# Design review: a minibinder against a cupin domain-containing protein

The binder covered a mostly hydrophobic face of its target, a cupin domain-containing protein. Strands rich in valine and isoleucine formed the middle of this surface, bordered by loops bearing phenylalanine and methionine and by a few polar side chains.

Target sequence: MTVRKVTDFINGWFIGNFEPTMLKTSAFEASIKNYQSGAEENKHLHKVAEEITVVINGVVSFNDIIFKSGDIIHVSAGEIVKFRCLEKATTVVIKIPCVKGDKYEVNSS

Starting binder, 70 residues: GPIALYYSEEDGKYFDISNNEPVEVPDYVSKELVEEINGVRLYKYTLEDGSELFVFYDKDGNVLVAVLER

This is the structural model for those sequences.
């Protein structure tokens, strides 16, 4: 049994076609994310990959829709999303497939 | 390609997250702990048909999400 910390990986991504990784594959990428209240990501989309987020604890929003523990958010390829952390949160994030350079930020007001 | 799944305890089945349709998952022939991070455990199951199922468990052993790679 090998035990690692999420901080050993870039942005919590511990599976995918990159280094460091626990399992090198292009089939999907997986991460565990820890957010403080008030954290946010710029409005963006993925052209190829779909993204699945499972909220483990805390409260987050995607496009101002609020989600909490046990909720699963599916974002299709091409779908524009804005993420905010409302209460300190942990999530599991899966992207299928694992594609380098697939995140495109969107200008917005 | 790979399929993201959730598990319904009530139905005893995996469902495709994208369309909520049930997905048949064969019995496994082996399992391997891939990693444990922040109480989340990832197991890789090799299934009878040669496909692989990656299952993320919470600290209580509940299925959070799975990925089926055929």
């Amino acid at each position: 049994m090998t035990v690692r910390k999420v901080t050993d990986f870039i942005n919590g991504w511990f599976i995918g076609n990159f280094e460091p990784t626990m399992l090198k594959t292009s089939a999907f990428e997986a991460s565990i994310k820890n957010y403080q209240s008030g954290a946010e990501e710029n409005k963006h989309l993925h052209k190829v990959a779909e993204e699945i987020t499972v909220v483990i604890n805390g409260v987050v929003s995607f496009n101002d829709i609020i989600f909490k523990s046990g909720d699963i958010i599916h974002v299709s390829a091409g779908e524009i999303v804005k993420f905010r952390c409302l209460e300190k949160a942990t999530t599991v994030v899966i992207k299928i497939p694992c594609v380098k350079g697939d995140k495109y930020e969107v200008n917005s007001s | 390609g790979p399929i993201a799944l959730y598990y319904s305890e009530e139905d005893g089945k995996y469902f495709d997250i994208s369309n909520n349709e049930p997905v048949e998952v064969p019995d496994y022939v082996s399992k391997e702990l891939v990693e444990e991070i922040n109480g989340v455990r990832l197991y890789k199951y090799t299934l009878e048909d040669g496909s692989e199922l990656f299952v993320f468990y919470d600290k209580d052993g509940n299925v959070l999400v799975a990925v089926l790679e055929r």

All structures and binding effects described here came from computation, and none was measured. Each step edited the best design so far, called the reference, and was compared with it. The starting binder was the first reference.

## Step 1: V67L

Binder Val67 lay on a strand against target Phe28 and Ile94. With V67L, the binder was predicted to underperform the reference. Leucine kept both partners, while binder Pro2 gained target Phe28 and binder Glu69 lost target Ala27. The extra carbon may have disturbed an already snug fit.

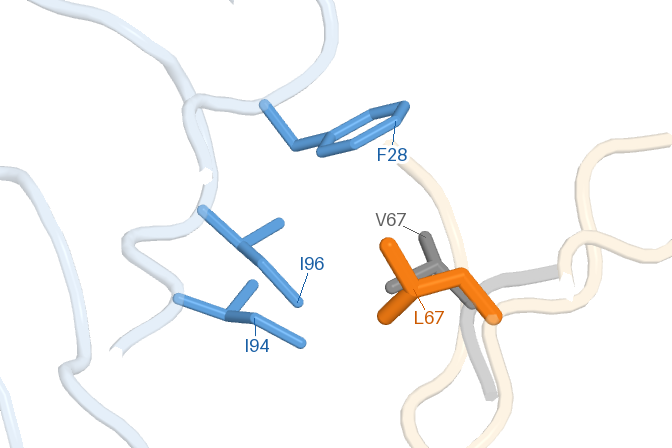
V67L beside target Phe28, Ile94 and Ile96, with the old side chain in gray, the new one in orange and target residues in blue. The close-ups each come from a single predicted structure, whose polar contacts are dashed; the discussion ignores those that don't recur across predictions.

## Step 2: L42N

Leu42, on a binder strand, rested on target Ile15. Bearing L42N, the binder was predicted to bind less strongly. Asparagine only grazed target Phe14 and Ile15, and its polar amide was probably a poor substitute for leucine beside these hydrophobic side chains.

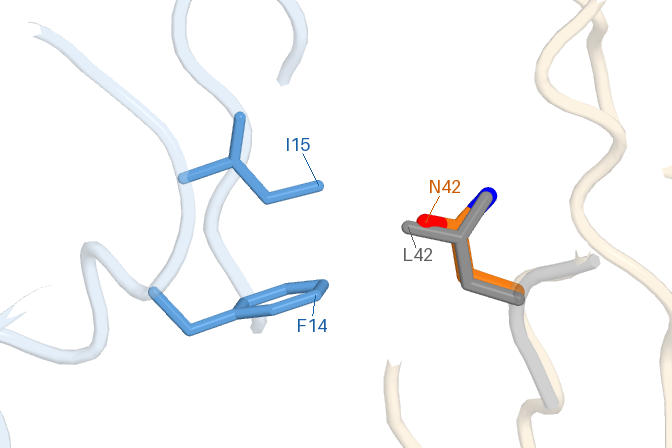
L42N with target Phe14 and Ile15.

## Step 3: P2L+L42I

This step changed binder Pro2, a loop residue against target Ala27 and Ile96, and binder Leu42, against target Ile15. What followed for predicted binding was a large impairment. The binder could no longer be placed reliably on the target. Losing the rigid proline or moving the branch point at position 42 could each have spoiled the fit, and their effects were not separated.

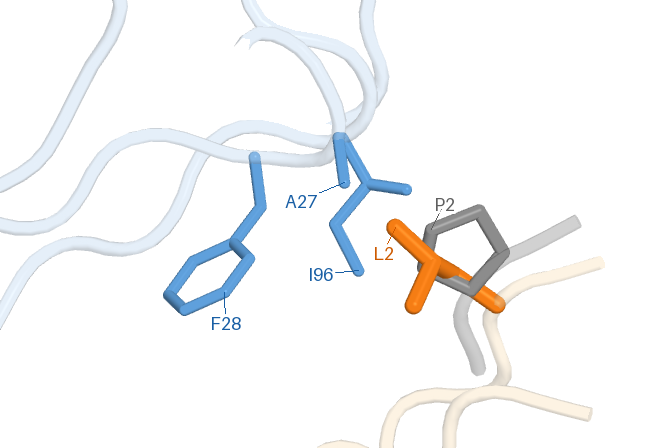
P2L with target Ala27, Phe28 and Ile96.

## Step 4: S18D

Ser18, in a binder loop, lightly brushed target Glu50 and His74. The consequence of S18D for modelled complex formation was a loss. Aspartate settled against His74 but brought its negative charge close to Glu50, and that repulsion probably outweighed the added contact.

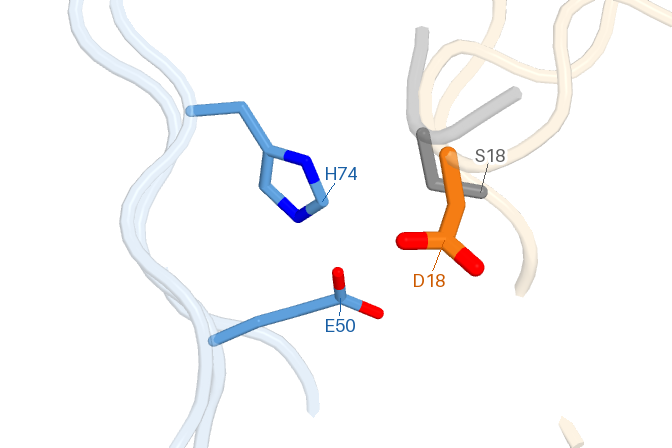
S18D with target Glu50 and His74.

## Step 5: A4Q

Binder Ala4 pointed from the first strand onto target Ile52. The A4Q variant fell far short of the reference in predicted binding and had no dependable bound arrangement. A likely reason was that a space suited to a methyl group could not house a longer, polar side chain.

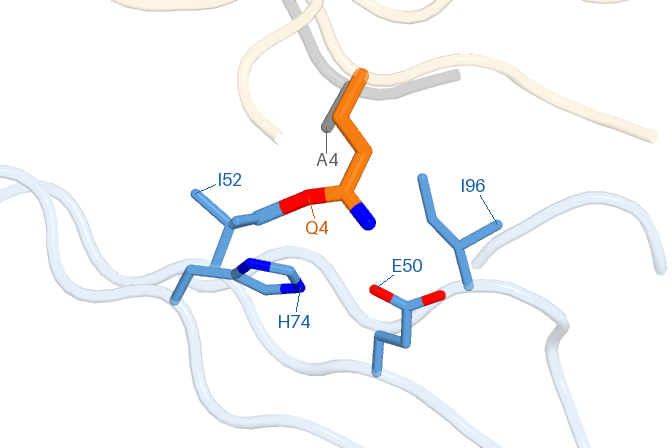
A4Q among target Glu50, Ile52, His74 and Ile96.

## Step 6: P2Y

Binder Pro2, which touched target Ala27 and Ile96, was now edited alone. Carrying P2Y, the binder was expected to hold the target less strongly. Its placement was uncertain, so no new contacts could be assigned. Tyrosine may have been too bulky, or proline may have helped to shape the start of the chain.

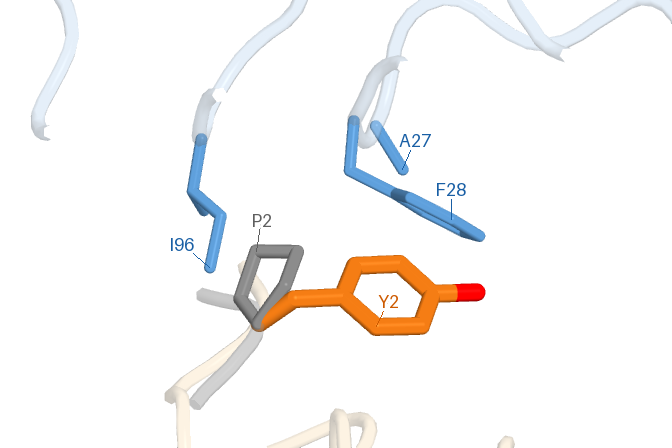
P2Y near target Ala27, Phe28 and Ile96.

## Step 7: F56K

Binder Phe56 reached from a strand to target Phe14, Ala30, Val92 and Ile94, in the middle of the covered face. F56K severely impaired predicted binding, and no trustworthy complex emerged. Lysine presumably gave up the broad packing of the ring while requiring a charge to be buried among nonpolar groups.

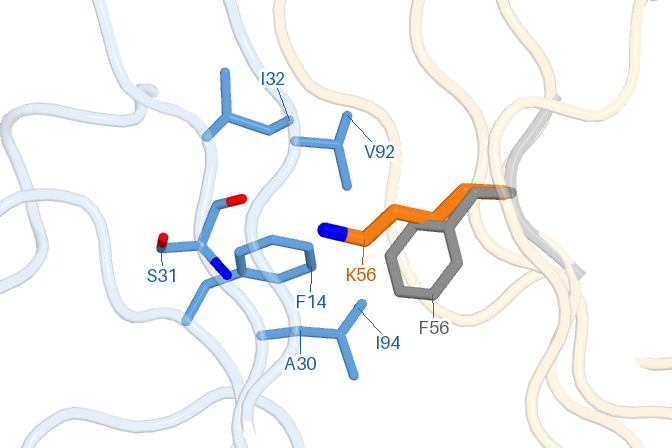
F56K, laid onto the earlier design's pose, with target Phe14, Ala30, Ile32, Val92 and Ile94.

## Step 8: P2F+V65M

Binder Pro2 met target Ala27 and Ile96, and binder Val65, on a strand, met target Val54 and Ile94. P2F+V65M brought a large loss in computed binding and left the binder's position unresolved. An aromatic residue at position 2 had already fared poorly alone. The longer methionine may have added crowding, but it was never tried separately.

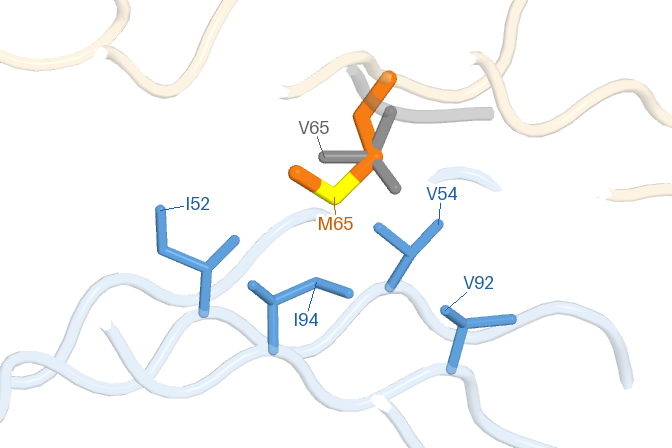
V65M with target Ile52, Val54, Val92 and Ile94.

## Step 9: E35F

Glu35, on a binder strand, hydrogen-bonded to the backbone of target Arg4 and lay against target Phe14 and Met22. With E35F, the binder was predicted to outperform the reference, and the edit was carried forward. Phenylalanine gave up the hydrogen bond but contacted target Phe14, Ile15 and Met22, while binder Phe56 lost target Val92. An aromatic ring probably suited this hydrophobic patch better than a carboxylate, which is costly to remove from water.

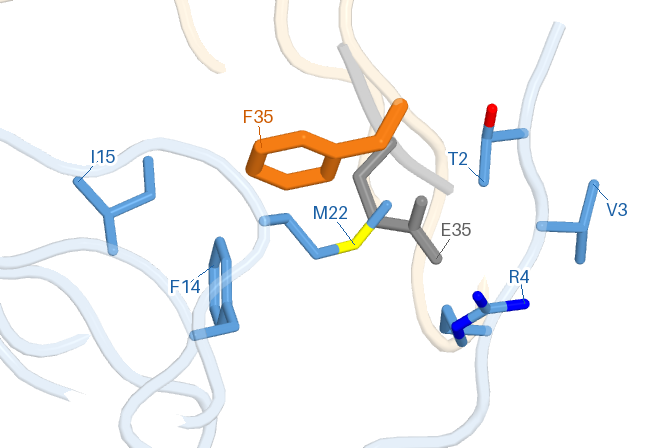
E35F with target Arg4, Phe14, Ile15 and Met22.

## Step 10: I3V+V67A

Binder Ile3 only skimmed target Ile96, whereas binder Val67 sat against target Phe28 and Ile94. Bearing I3V+V67A, the binder was predicted to bind far less strongly, and it could not be positioned with confidence. A gap left by alanine at position 67 seemed the likelier cause, given the small role of Ile3 at the interface, though neither edit was isolated.

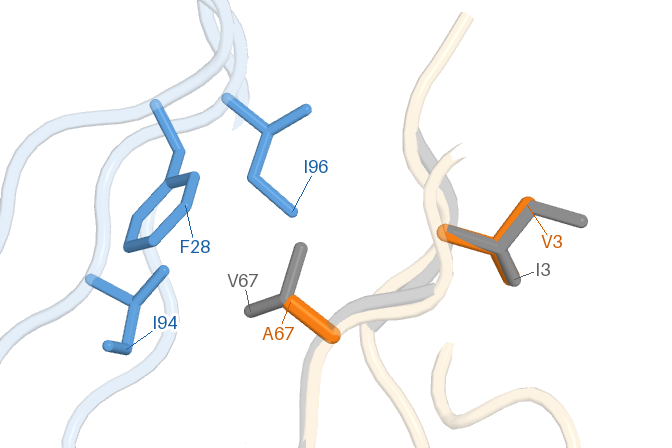
V67A and I3V, laid onto the earlier design's pose, with target Phe28, Ile94 and Ile96.

## Step 11: I37A

Binder Ile37 shared a strand with Phe35 and touched target Val6, Phe14, Met22 and Ile32. What followed I37A was a large enhancement of predicted binding, and this variant became the reference.

Alanine itself scarcely reached target Val6 and Ile32, but binder Phe35 gained target Arg4, Phe9 and Ile32 while leaving Ile15. Binder Ile17 also lost target Ile72, and binder Phe56 lost target Phe14. Side chains two positions apart on a strand point the same way, so trimming Ile37 probably made room for the neighboring ring to seat more fully.

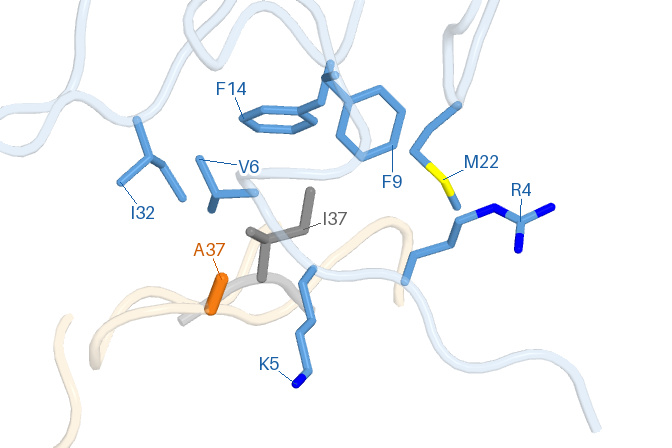
I37A with target Val6, Phe9, Phe14, Met22 and Ile32.

## Step 12: F35V

Binder Phe35 now nestled among target Arg4, Val6, Phe9, Phe14, Met22 and Ile32. The consequence of F35V was a large loss in modelled binding. Valine retained only Phe14. Binder Ala37 closed onto target Val6, and binder Phe56 traded target Ala30 for Phe14, but these adjustments apparently could not make up for the missing ring.

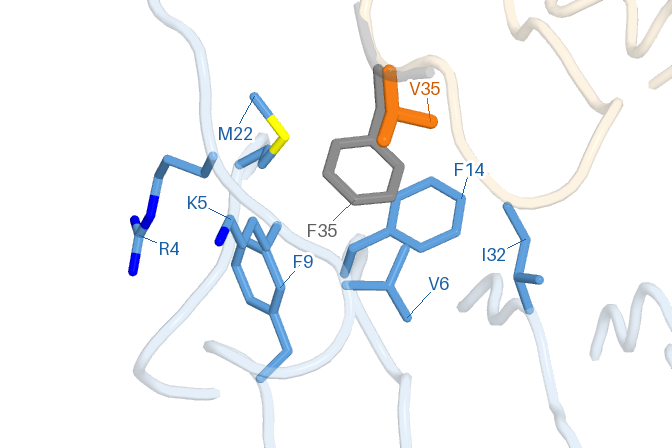
F35V among target Arg4, Val6, Phe9, Phe14, Met22 and Ile32.

## Step 13: I3E+N38D

Binder Ile3 made marginal contact with target Ile96, and Asn38, in a binder loop, leaned on target Ile32. The I3E+N38D variant surpassed the reference in predicted binding, and both edits were kept. Glu3 remained marginal, while Asp38 held on to Ile32 and added a hydrogen bond to target Asn34. That bond offered a plausible explanation, but the gain could be credited only to the pair.

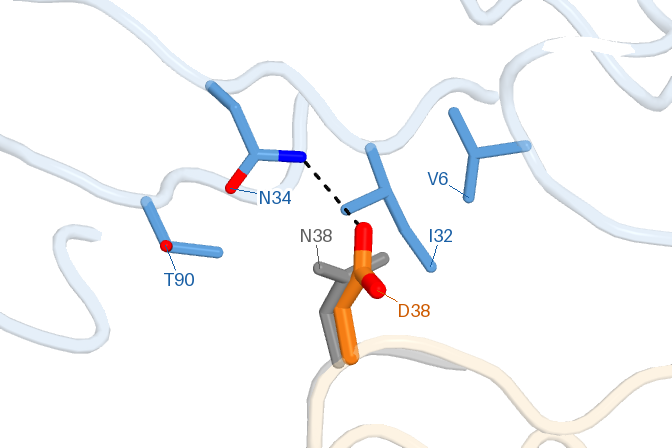
N38D with target Val6, Ile32, Asn34 and Thr90.

## Step 14: A4E+L64V

Binder Ala4 touched target Ile52, and binder Leu64, on a strand, covered target Val54 and Ile56. With A4E+L64V, the binder was expected to bind much more weakly. Val64 kept the same partners, and Glu4 lay against target Ile52 and Ile96 with its charge near target Glu50.

The binder also shifted: its Asp38 came off target Ile32, its Glu69 came off target Ala27, and its Phe56 regained target Phe14. Crowding at position 4, compounded by repulsion, would agree with the A4Q result, although the shorter Val64 may have contributed.

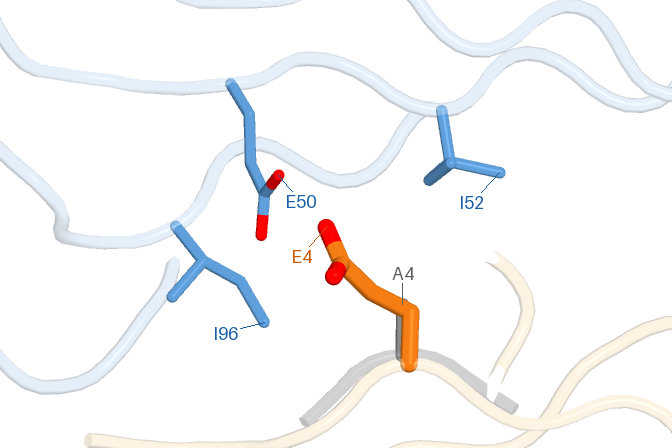
A4E with target Glu50, Ile52 and Ile96.

## Step 15: P2A+V34I

Binder Pro2 contacted target Ala27 and Ile96, while Val34, on a binder strand, just reached target Ile15 and Met22. P2A+V34I had essentially no net effect on predicted binding, and the reference stood. Ala2 kept Ala27 but lost Ile96, and Ile34 stayed as peripheral as valine. Unless the edits offset each other, position 2 seemed to tolerate a small replacement.

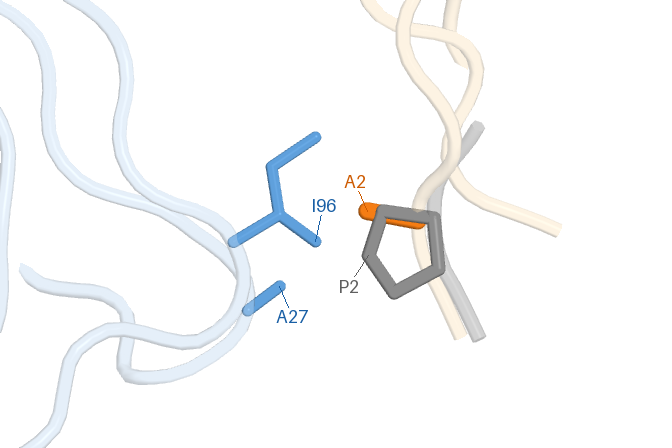
P2A with target Ala27 and Ile96.

## Step 16: S18R

Binder Ser18 still sat at the fringe of target Glu50 and His74. S18R made little difference to computed complex formation and was not retained. Arginine lay along Glu50 and formed a salt bridge with it, but binder Ile17 lost target Ile52. That lost packing, or the cost of ordering a flexible side chain, may have cancelled the attraction.

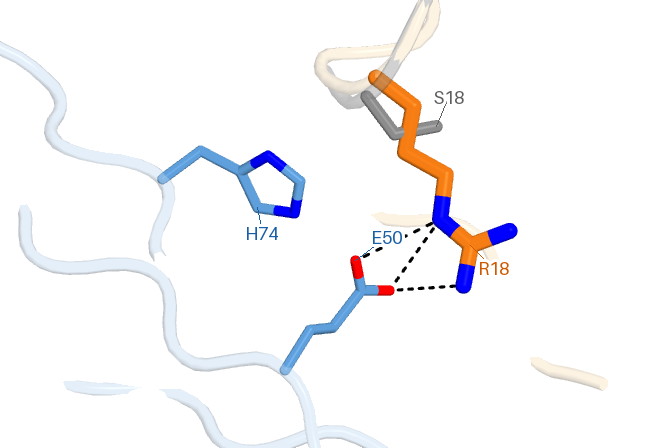
S18R beside target Glu50 and His74.

## Step 17: N20G+V34I

Asn20, in a binder loop, had no consistent contact with the target, and binder Val34 only brushed target Ile15 and Met22. The N20G+V34I variant was predicted to underperform the reference by a wide margin and yielded no reliable complex. The contacts did not explain this. Because V34I had been tolerated alongside P2A, glycine loosening the loop was a reasonable but unproven suspicion.

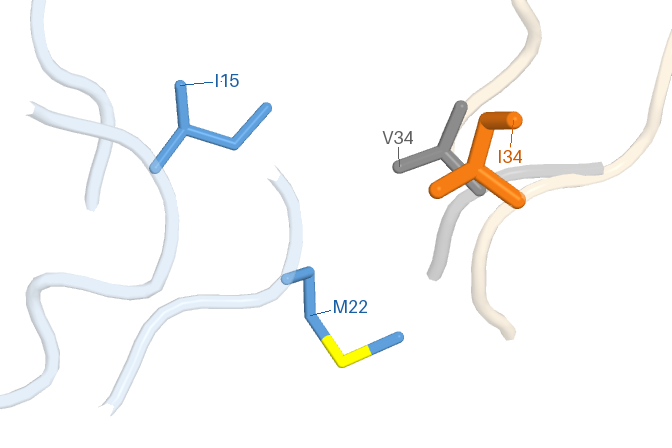
V34I, laid onto the earlier design's pose, with target Ile15 and Met22.

## The resulting design

The best design was the reference established in step 13, carrying I3E+E35F+I37A+N38D. Its predicted binding was far better than that of the starting binder, and its interface was modelled with confidence.

Final sequence: GPEALYYSEEDGKYFDISNNEPVEVPDYVSKELVFEADGVRLYKYTLEDGSELFVFYDKDGNVLVAVLER

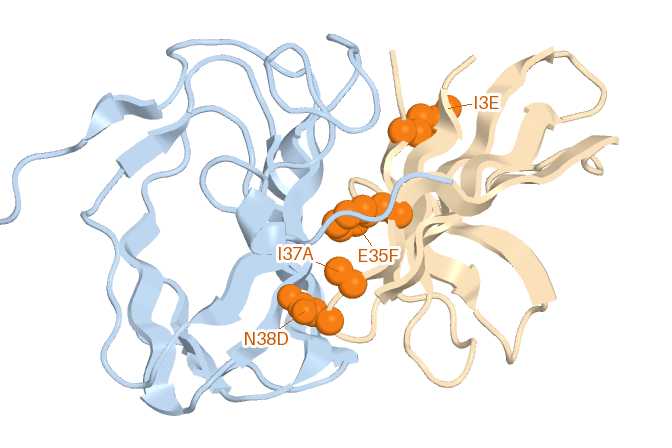
The whole final complex, with the target in pale blue, the binder in pale orange and side chains that differ from the start as orange spheres.

## What this target wants from a binder

The predictions favored closely fitted hydrophobic side chains across the binder's strands. Phe56 covered target Ala30, Val92 and Ile94, Val67 fitted against target Phe28 and Ile94, and Leu42 ended up against target Phe14. Binder Ile17, Val40, Phe54, Leu64 and Val65 completed the nonpolar surface, although none of these was edited alone.

The clearest preference was for a large aromatic residue at binder position 35 with a small neighbor at 37, which let the ring reach the target patch around Val6, Phe9, Phe14, Met22 and Ile32. At the rim, binder Glu3 and Asp38 were favored together, with Asp38 hydrogen-bonded to target Asn34. Positions 2 and 4 did best with compact residues: proline or perhaps alanine at 2, and alanine at 4.

The predictions argued against lysine at binder position 56, asparagine at 42, leucine at 67 and valine at 35. Alanine at 67 and glycine at 20 remained suspect, each having appeared only in an unfavorable pair. Near target Glu50, designs with an acid at binder position 4 or 18 lost ground, while a salt bridge from position 18 brought no net gain, so small neutral residues were sufficient there.